# Fitting a nanobody around a proline loop

A proline sits in a short loop between helices of the target, a DNA-binding protein from Hyphomicrobiales. Its ring offers a nonpolar surface amid exposed backbone groups. The binder is a nanobody, and we follow its variants, comparing each with the baseline, the best design so far. All structures and outcomes here are computed, and none has been tested in the laboratory.

Target sequence: MSETQKLLREIEEFVRVSPMSETTFGRKAVNDGKLVPRLRAGGSVTLEKAADIRRFIAANAATVAGHSPAVSANRDAEITGGAA

Starting nanobody: QVQLQESGGGLVQAGGSLRLSCAASGGTSSIKAVGWFRQAPGKEREFVAASRWDKGYTYYADSVRGRFTISRDNAKNTVYLEMNSLKPEDTAVYYCAADTTGEGDVTDPEDYKFWGQGTQVTVSS

Residues are numbered sequentially along each chain, without an antibody numbering scheme. The nanobody's CDR2 loop meets the target around Pro19 and along Ser68 to Ala70, while its CDR3 loop reaches from Pro19 to Lys28. Substitutions always refer to the nanobody.

## 1. What does Y57W do in CDR2?

It brings a predicted loss. Tyr57 rests against the target's Val17 and His67, and tryptophan keeps those contacts while extending to Ser68 and Pro69. Touching more of the target is evidently not enough, and the contacts leave the loss unexplained.

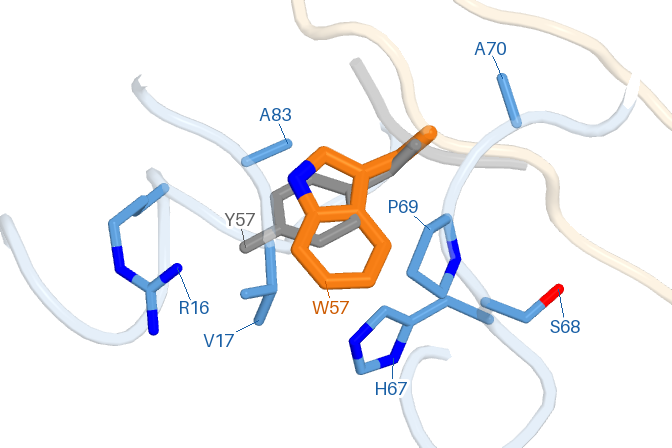
Y57W beside the target's Val17, His67, Ser68 and Pro69, with the old side chain gray, the new one orange and target residues blue. Each close-up shows one of several predicted models, with close polar atoms joined by dashes; only those that persist from model to model count as bonds in the text.

## 2. How does G56A+D108G fare?

This variant falls far behind in the prediction, with no reliable placement on the target. In the baseline, CDR2's Gly56 forms a backbone hydrogen bond with the target's Ala70, and CDR3's Asp108 forms a salt bridge with the target's Lys28. Alanine may restrict the backbone, and glycine removes the charge, so either could be responsible.

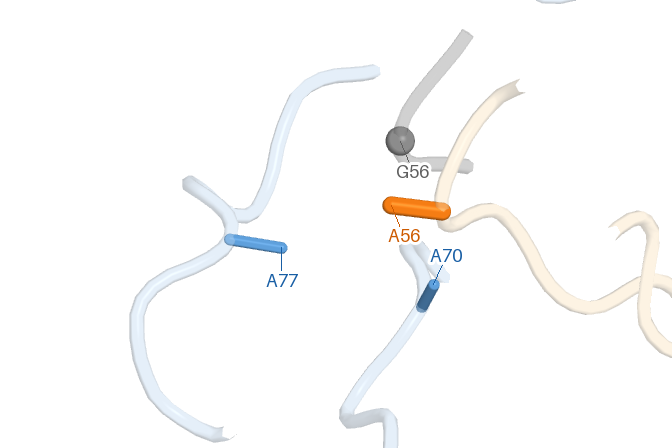
G56A with the target's Ala70 and Ala77.

## 3. What happens with Y59W in CDR2?

The result is a predicted gain, and this becomes the baseline. Tyr59 lies against the target's Val17, Ser18, Pro19 and His67. Tryptophan keeps that packing and the hydrogen bond to Val17's backbone, gives up the bond to Ser18, and reaches Thr63. The nanobody's Arg52 also settles against Pro19, although its Thr58 loses some contact. The broader ring probably covers this patch better.

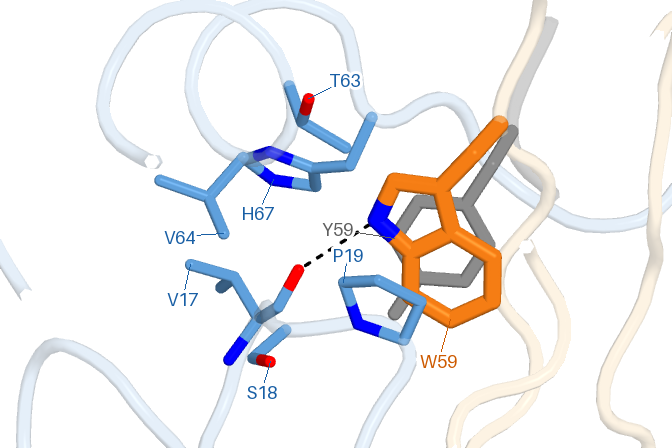
Y59W among the target's Val17, Ser18, Pro19, Thr63 and His67.

## 4. Where does S51Y+G102F lead?

It leads to a large predicted loss. Ser51 in CDR2 only grazes the target's Ala70, as Gly102 in CDR3 does the target's Ser21. With aromatic rings at both positions, no dependable complex emerges. One or both may lack room for such bulk.

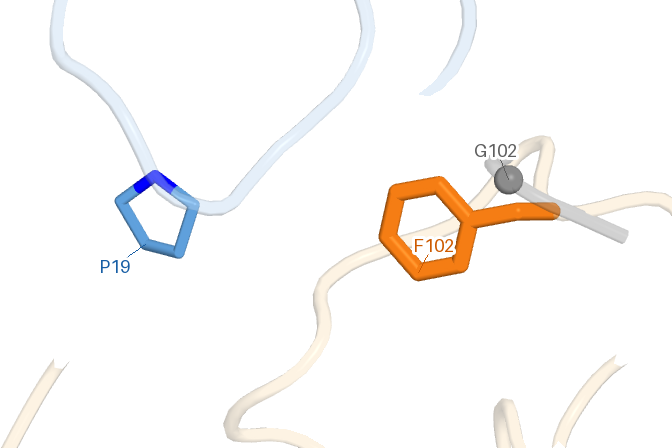
G102F near the target's Pro19.

## 5. What follows from E103K in CDR3?

The variant comes out far behind in the prediction. Glu103 hydrogen-bonds through its backbone to the target's Ser21 and Thr24, and through its side chain to Thr23. Lysine loses these bonds and merely brushes the surface. A positive charge probably suits this spot poorly, since the same target helix carries Arg27 and Lys28.

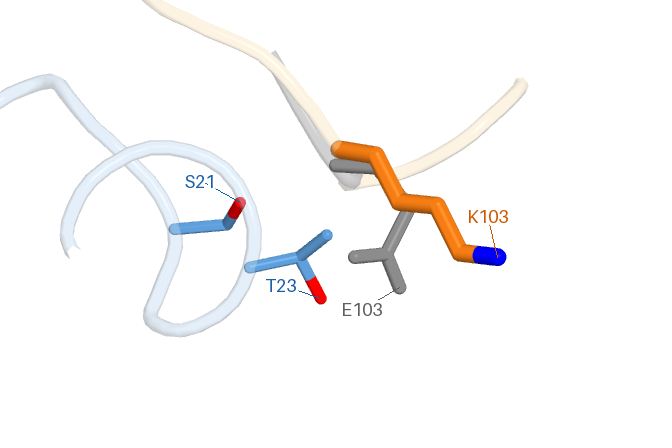
E103K beside the target's Ser21 and Thr23.

## 6. What comes of T58S+E103D?

The pair comes out ahead in the prediction and is carried forward. In CDR2, Ser58 retains threonine's backbone hydrogen bond with the target's Ser68. Asp103 preserves glutamate's charge and bonds, adds a side-chain bond to the target's Ser21, and packs against Thr23. The shorter acid may fit more snugly, but this variant cannot assign the credit.

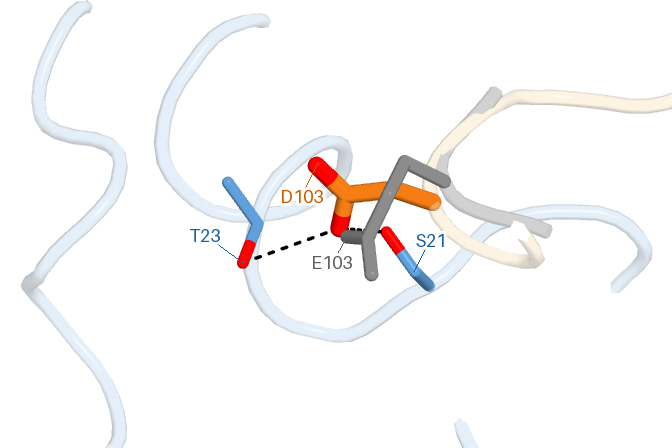
E103D beside the target's Ser21 and Thr23.

## 7. How does G56R+D111N compare?

The prediction puts it behind the baseline. Arg56 keeps glycine's backbone bond with the target's Ala70. In CDR3, Asp111 lightly touches the target's Thr24 and Arg27, whereas Asn111 makes no lasting contact. Some packing appears elsewhere, but the Asp108 salt bridge to the target's Lys28 disappears, as does Trp59's contact with Thr63. Less negative charge near the basic helix may contribute.

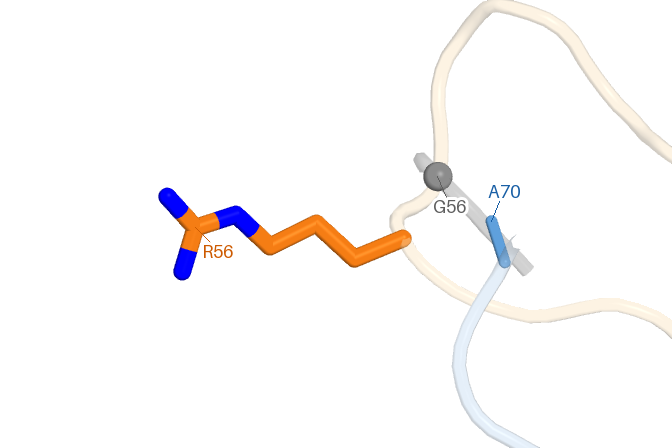
G56R next to the target's Ala70.

## 8. What does V106A+T107I bring to CDR3?

It brings a predicted gain, so both substitutions join the baseline. Old and new residues alike pack against the target's Pro19, and position 106 keeps its backbone bond to it. Isoleucine may suit the nonpolar ring better than threonine, with alanine leaving it room. The contacts do not establish this, and Asp103 actually loses its side-chain bonds to the target.

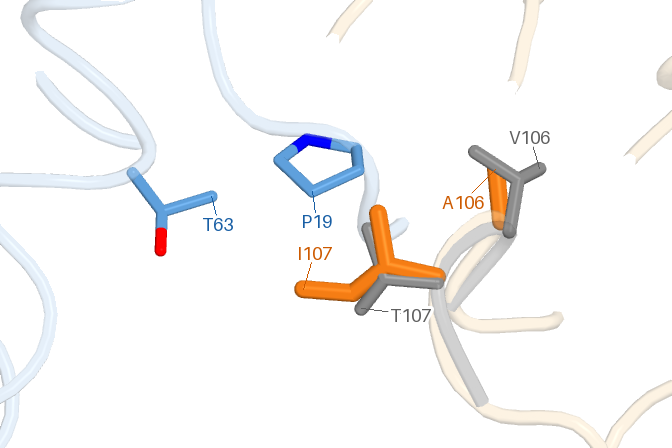
V106A+T107I with the target's Pro19 and Thr63.

## 9. What is the effect of W59Y+D105F?

A large predicted loss follows. Tyr59 regains the bond to the target's Ser18 but lets go of Thr63. In CDR3, Asp105 packs on the target's Met20 and pairs with Lys28; phenylalanine spreads across Pro19, Met20, Thr24 and Lys28 but cannot form a salt bridge. Tyrosine has already trailed tryptophan at 59, and the missing charge plausibly adds to the cost.

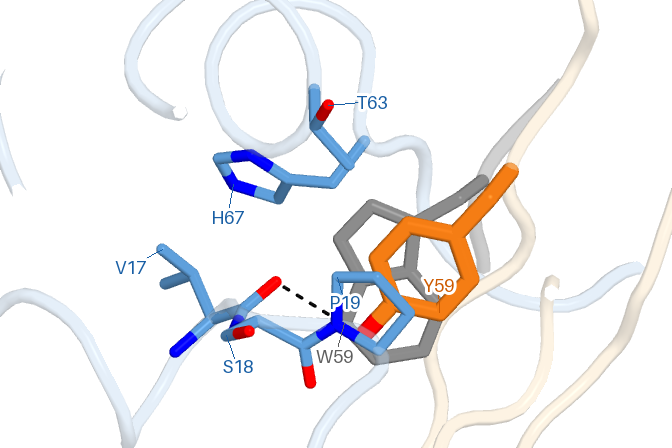
W59Y among the target's Val17, Ser18, Pro19, Thr63 and His67.

## 10. How does Y57P+A106L turn out?

It ends far behind in the prediction, without a trustworthy binding arrangement. Proline removes the aromatic ring that lies on the target's Val17 and His67, and it constrains the CDR2 backbone. Leucine may crowd the target's Pro19 where Ala106 fits. The two effects cannot be separated here.

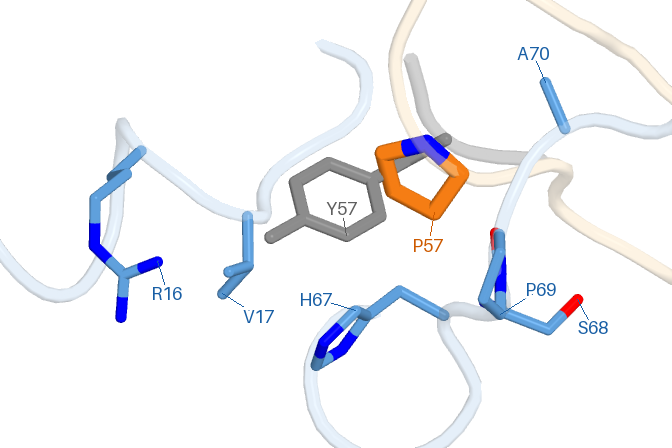
Y57P laid onto the earlier design's pose, near the target's Val17, His67 and Ser68.

## 11. What does Y57N do in CDR2?

Asparagine yields a predicted loss. It trades tyrosine's packing on the target's Val17 and His67 for glancing contacts with these and their neighbors. Since tryptophan also falls behind, the position seems to favor tyrosine's particular size and shape.

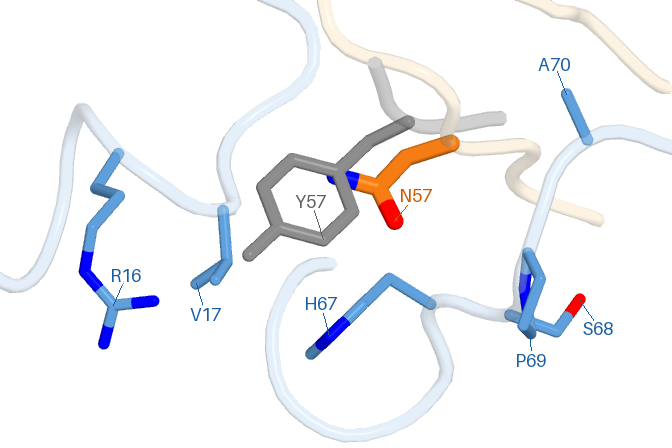
Y57N near the target's Arg16, Val17 and His67 to Ala70.

## 12. What happens with S58V+D103L?

This pair comes out behind in the prediction. Both positions keep their backbone bonds, and Val58 adds packing on the target's Ser68 and Ala70, while the nanobody's Trp53 loses its contact with Ala70. Valine may disturb CDR2, or leucine may be a poor replacement for an acid beside the target's polar Ser21 and Thr24.

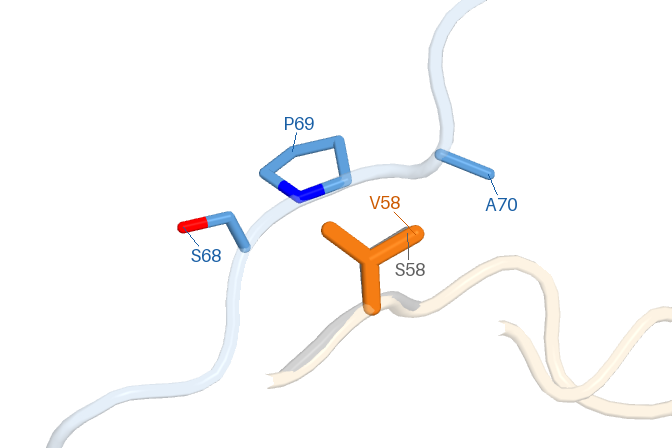
S58V alongside the target's Ser68, Pro69 and Ala70.

## 13. Where does D103E leave the design?

It stays about level in the prediction, and the baseline keeps Asp103. Glutamate holds the same backbone bonds to the target's Ser21 and Thr24 and adds a side-chain bond to Thr23. Either acid seems to serve, which hints that T58S mattered in variant 6, although CDR3 has changed since then.

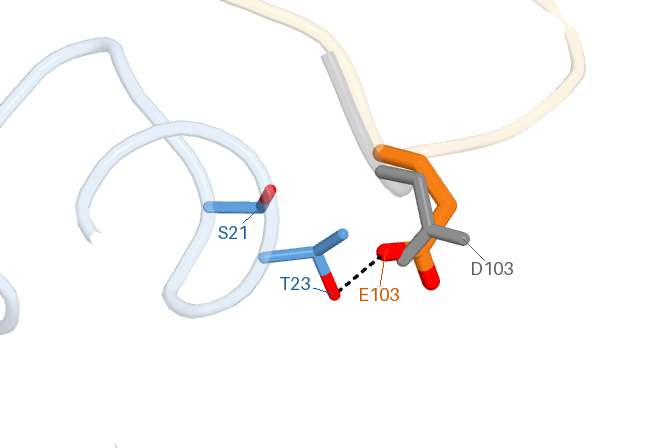
D103E beside the target's Ser21 and Thr23.

## 14. How does R52K+G104S fare?

The outcome is a predicted loss. In CDR2, Lys52 reproduces arginine's packing and hydrogen bond at the target's Pro19. In CDR3, Ser104 loses the backbone bond that glycine makes with the target's Ser21. That points toward position 104, where even a small side chain may hinder close approach, though neither substitution is tested alone.

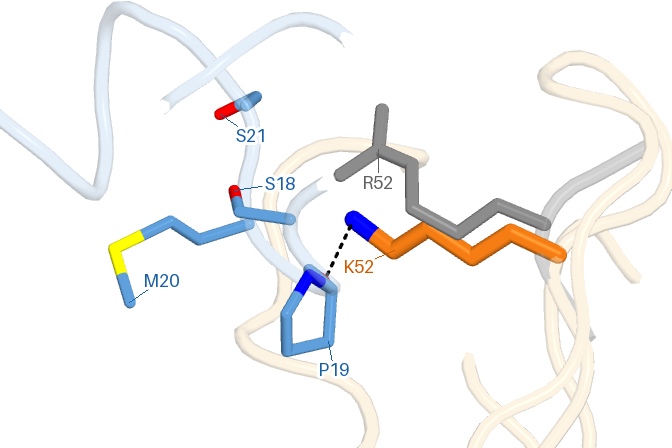
R52K beside the target's Ser18, Pro19, Met20 and Ser21.

## 15. What follows from S58R+D103N?

The variant lands far behind in the prediction. Arg58 abandons serine's backbone bond with the target's Ser68 and forms a salt bridge with Asp76. The nanobody shifts, breaking Gly56's bond with the target's Ala70 and Trp59's packing on Val17. Asn103 keeps its backbone bonds but lacks the charge. The new salt bridge apparently cannot make up for these changes.

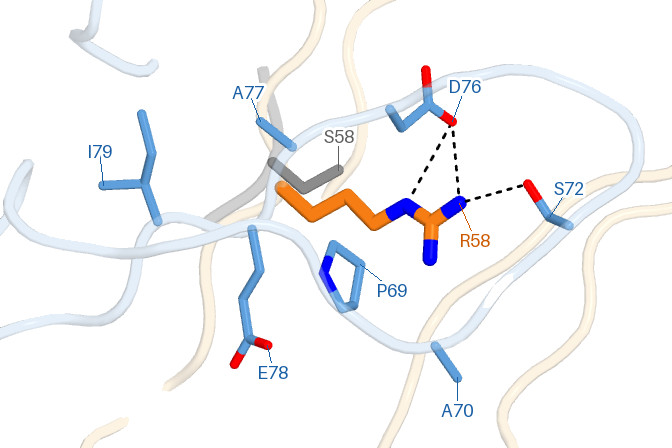
S58R with the target's Pro69, Ala70, Ser72 and Asp76.

## 16. What comes of S58K+D108W?

The predicted loss is large, and no convincing complex forms. Lysine puts a long, charged side chain where Ser58 lies against the target's Ser68. Tryptophan removes the acid that pairs position 108 with the target's Lys28. Either change could unsettle the interface.

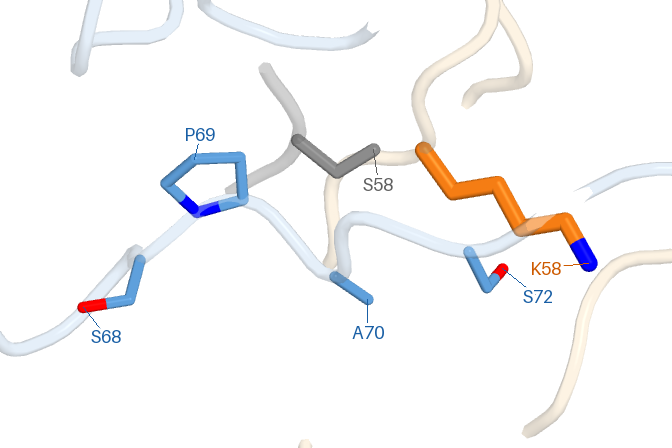
S58K near the target's Ser68, Pro69, Ala70 and Ser72.

## What this target wants from a binder

The best design is variant 8, carrying T58S+Y59W+E103D+V106A+T107I. It comes out far ahead of the start in the prediction, with a confidently modelled interface.

Final nanobody: QVQLQESGGGLVQAGGSLRLSCAASGGTSSIKAVGWFRQAPGKEREFVAASRWDKGYSWYADSVRGRFTISRDNAKNTVYLEMNSLKPEDTAVYYCAADTTGDGDAIDPEDYKFWGQGTQVTVSS

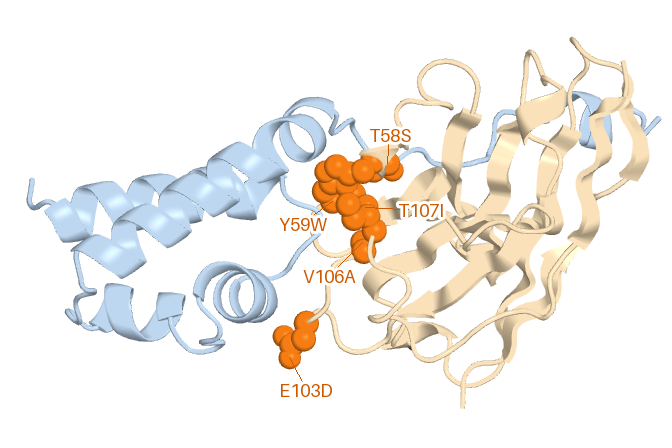
The final complex, with the target pale blue, the nanobody pale orange and side chains that differ from the start as orange spheres.

The predictions favor enclosing the target's Pro19 with the nanobody's Arg52, Trp59, Ala106 and Ile107. Single substitutions support tryptophan at 59 and tyrosine at 57, both lying on the target's Val17 and His67.

Backbone hydrogen bonds carry much of the remaining interface. The nanobody's Gly56, Ser58 and framework Arg72 pair with the target between Ser68 and Ala73, and its Gly104 pairs with Ser21. Lys55, never varied, bonds to the target's backbone at Val15, Ser18 and Met20. The predictions favor keeping 56, 58 and 104 small, though that evidence comes from paired substitutions.

Toward the target's basic helix, they favor acids: aspartate or glutamate at 103, Asp105 and Asp108 facing Lys28, and Asp111 facing Arg27. The clearest thing to avoid is lysine at 103. Variants that remove these acids, put long basic residues at 58, or add rings at 51 and 102 also fall behind, and extra contacts alone are no guarantee of a predicted gain.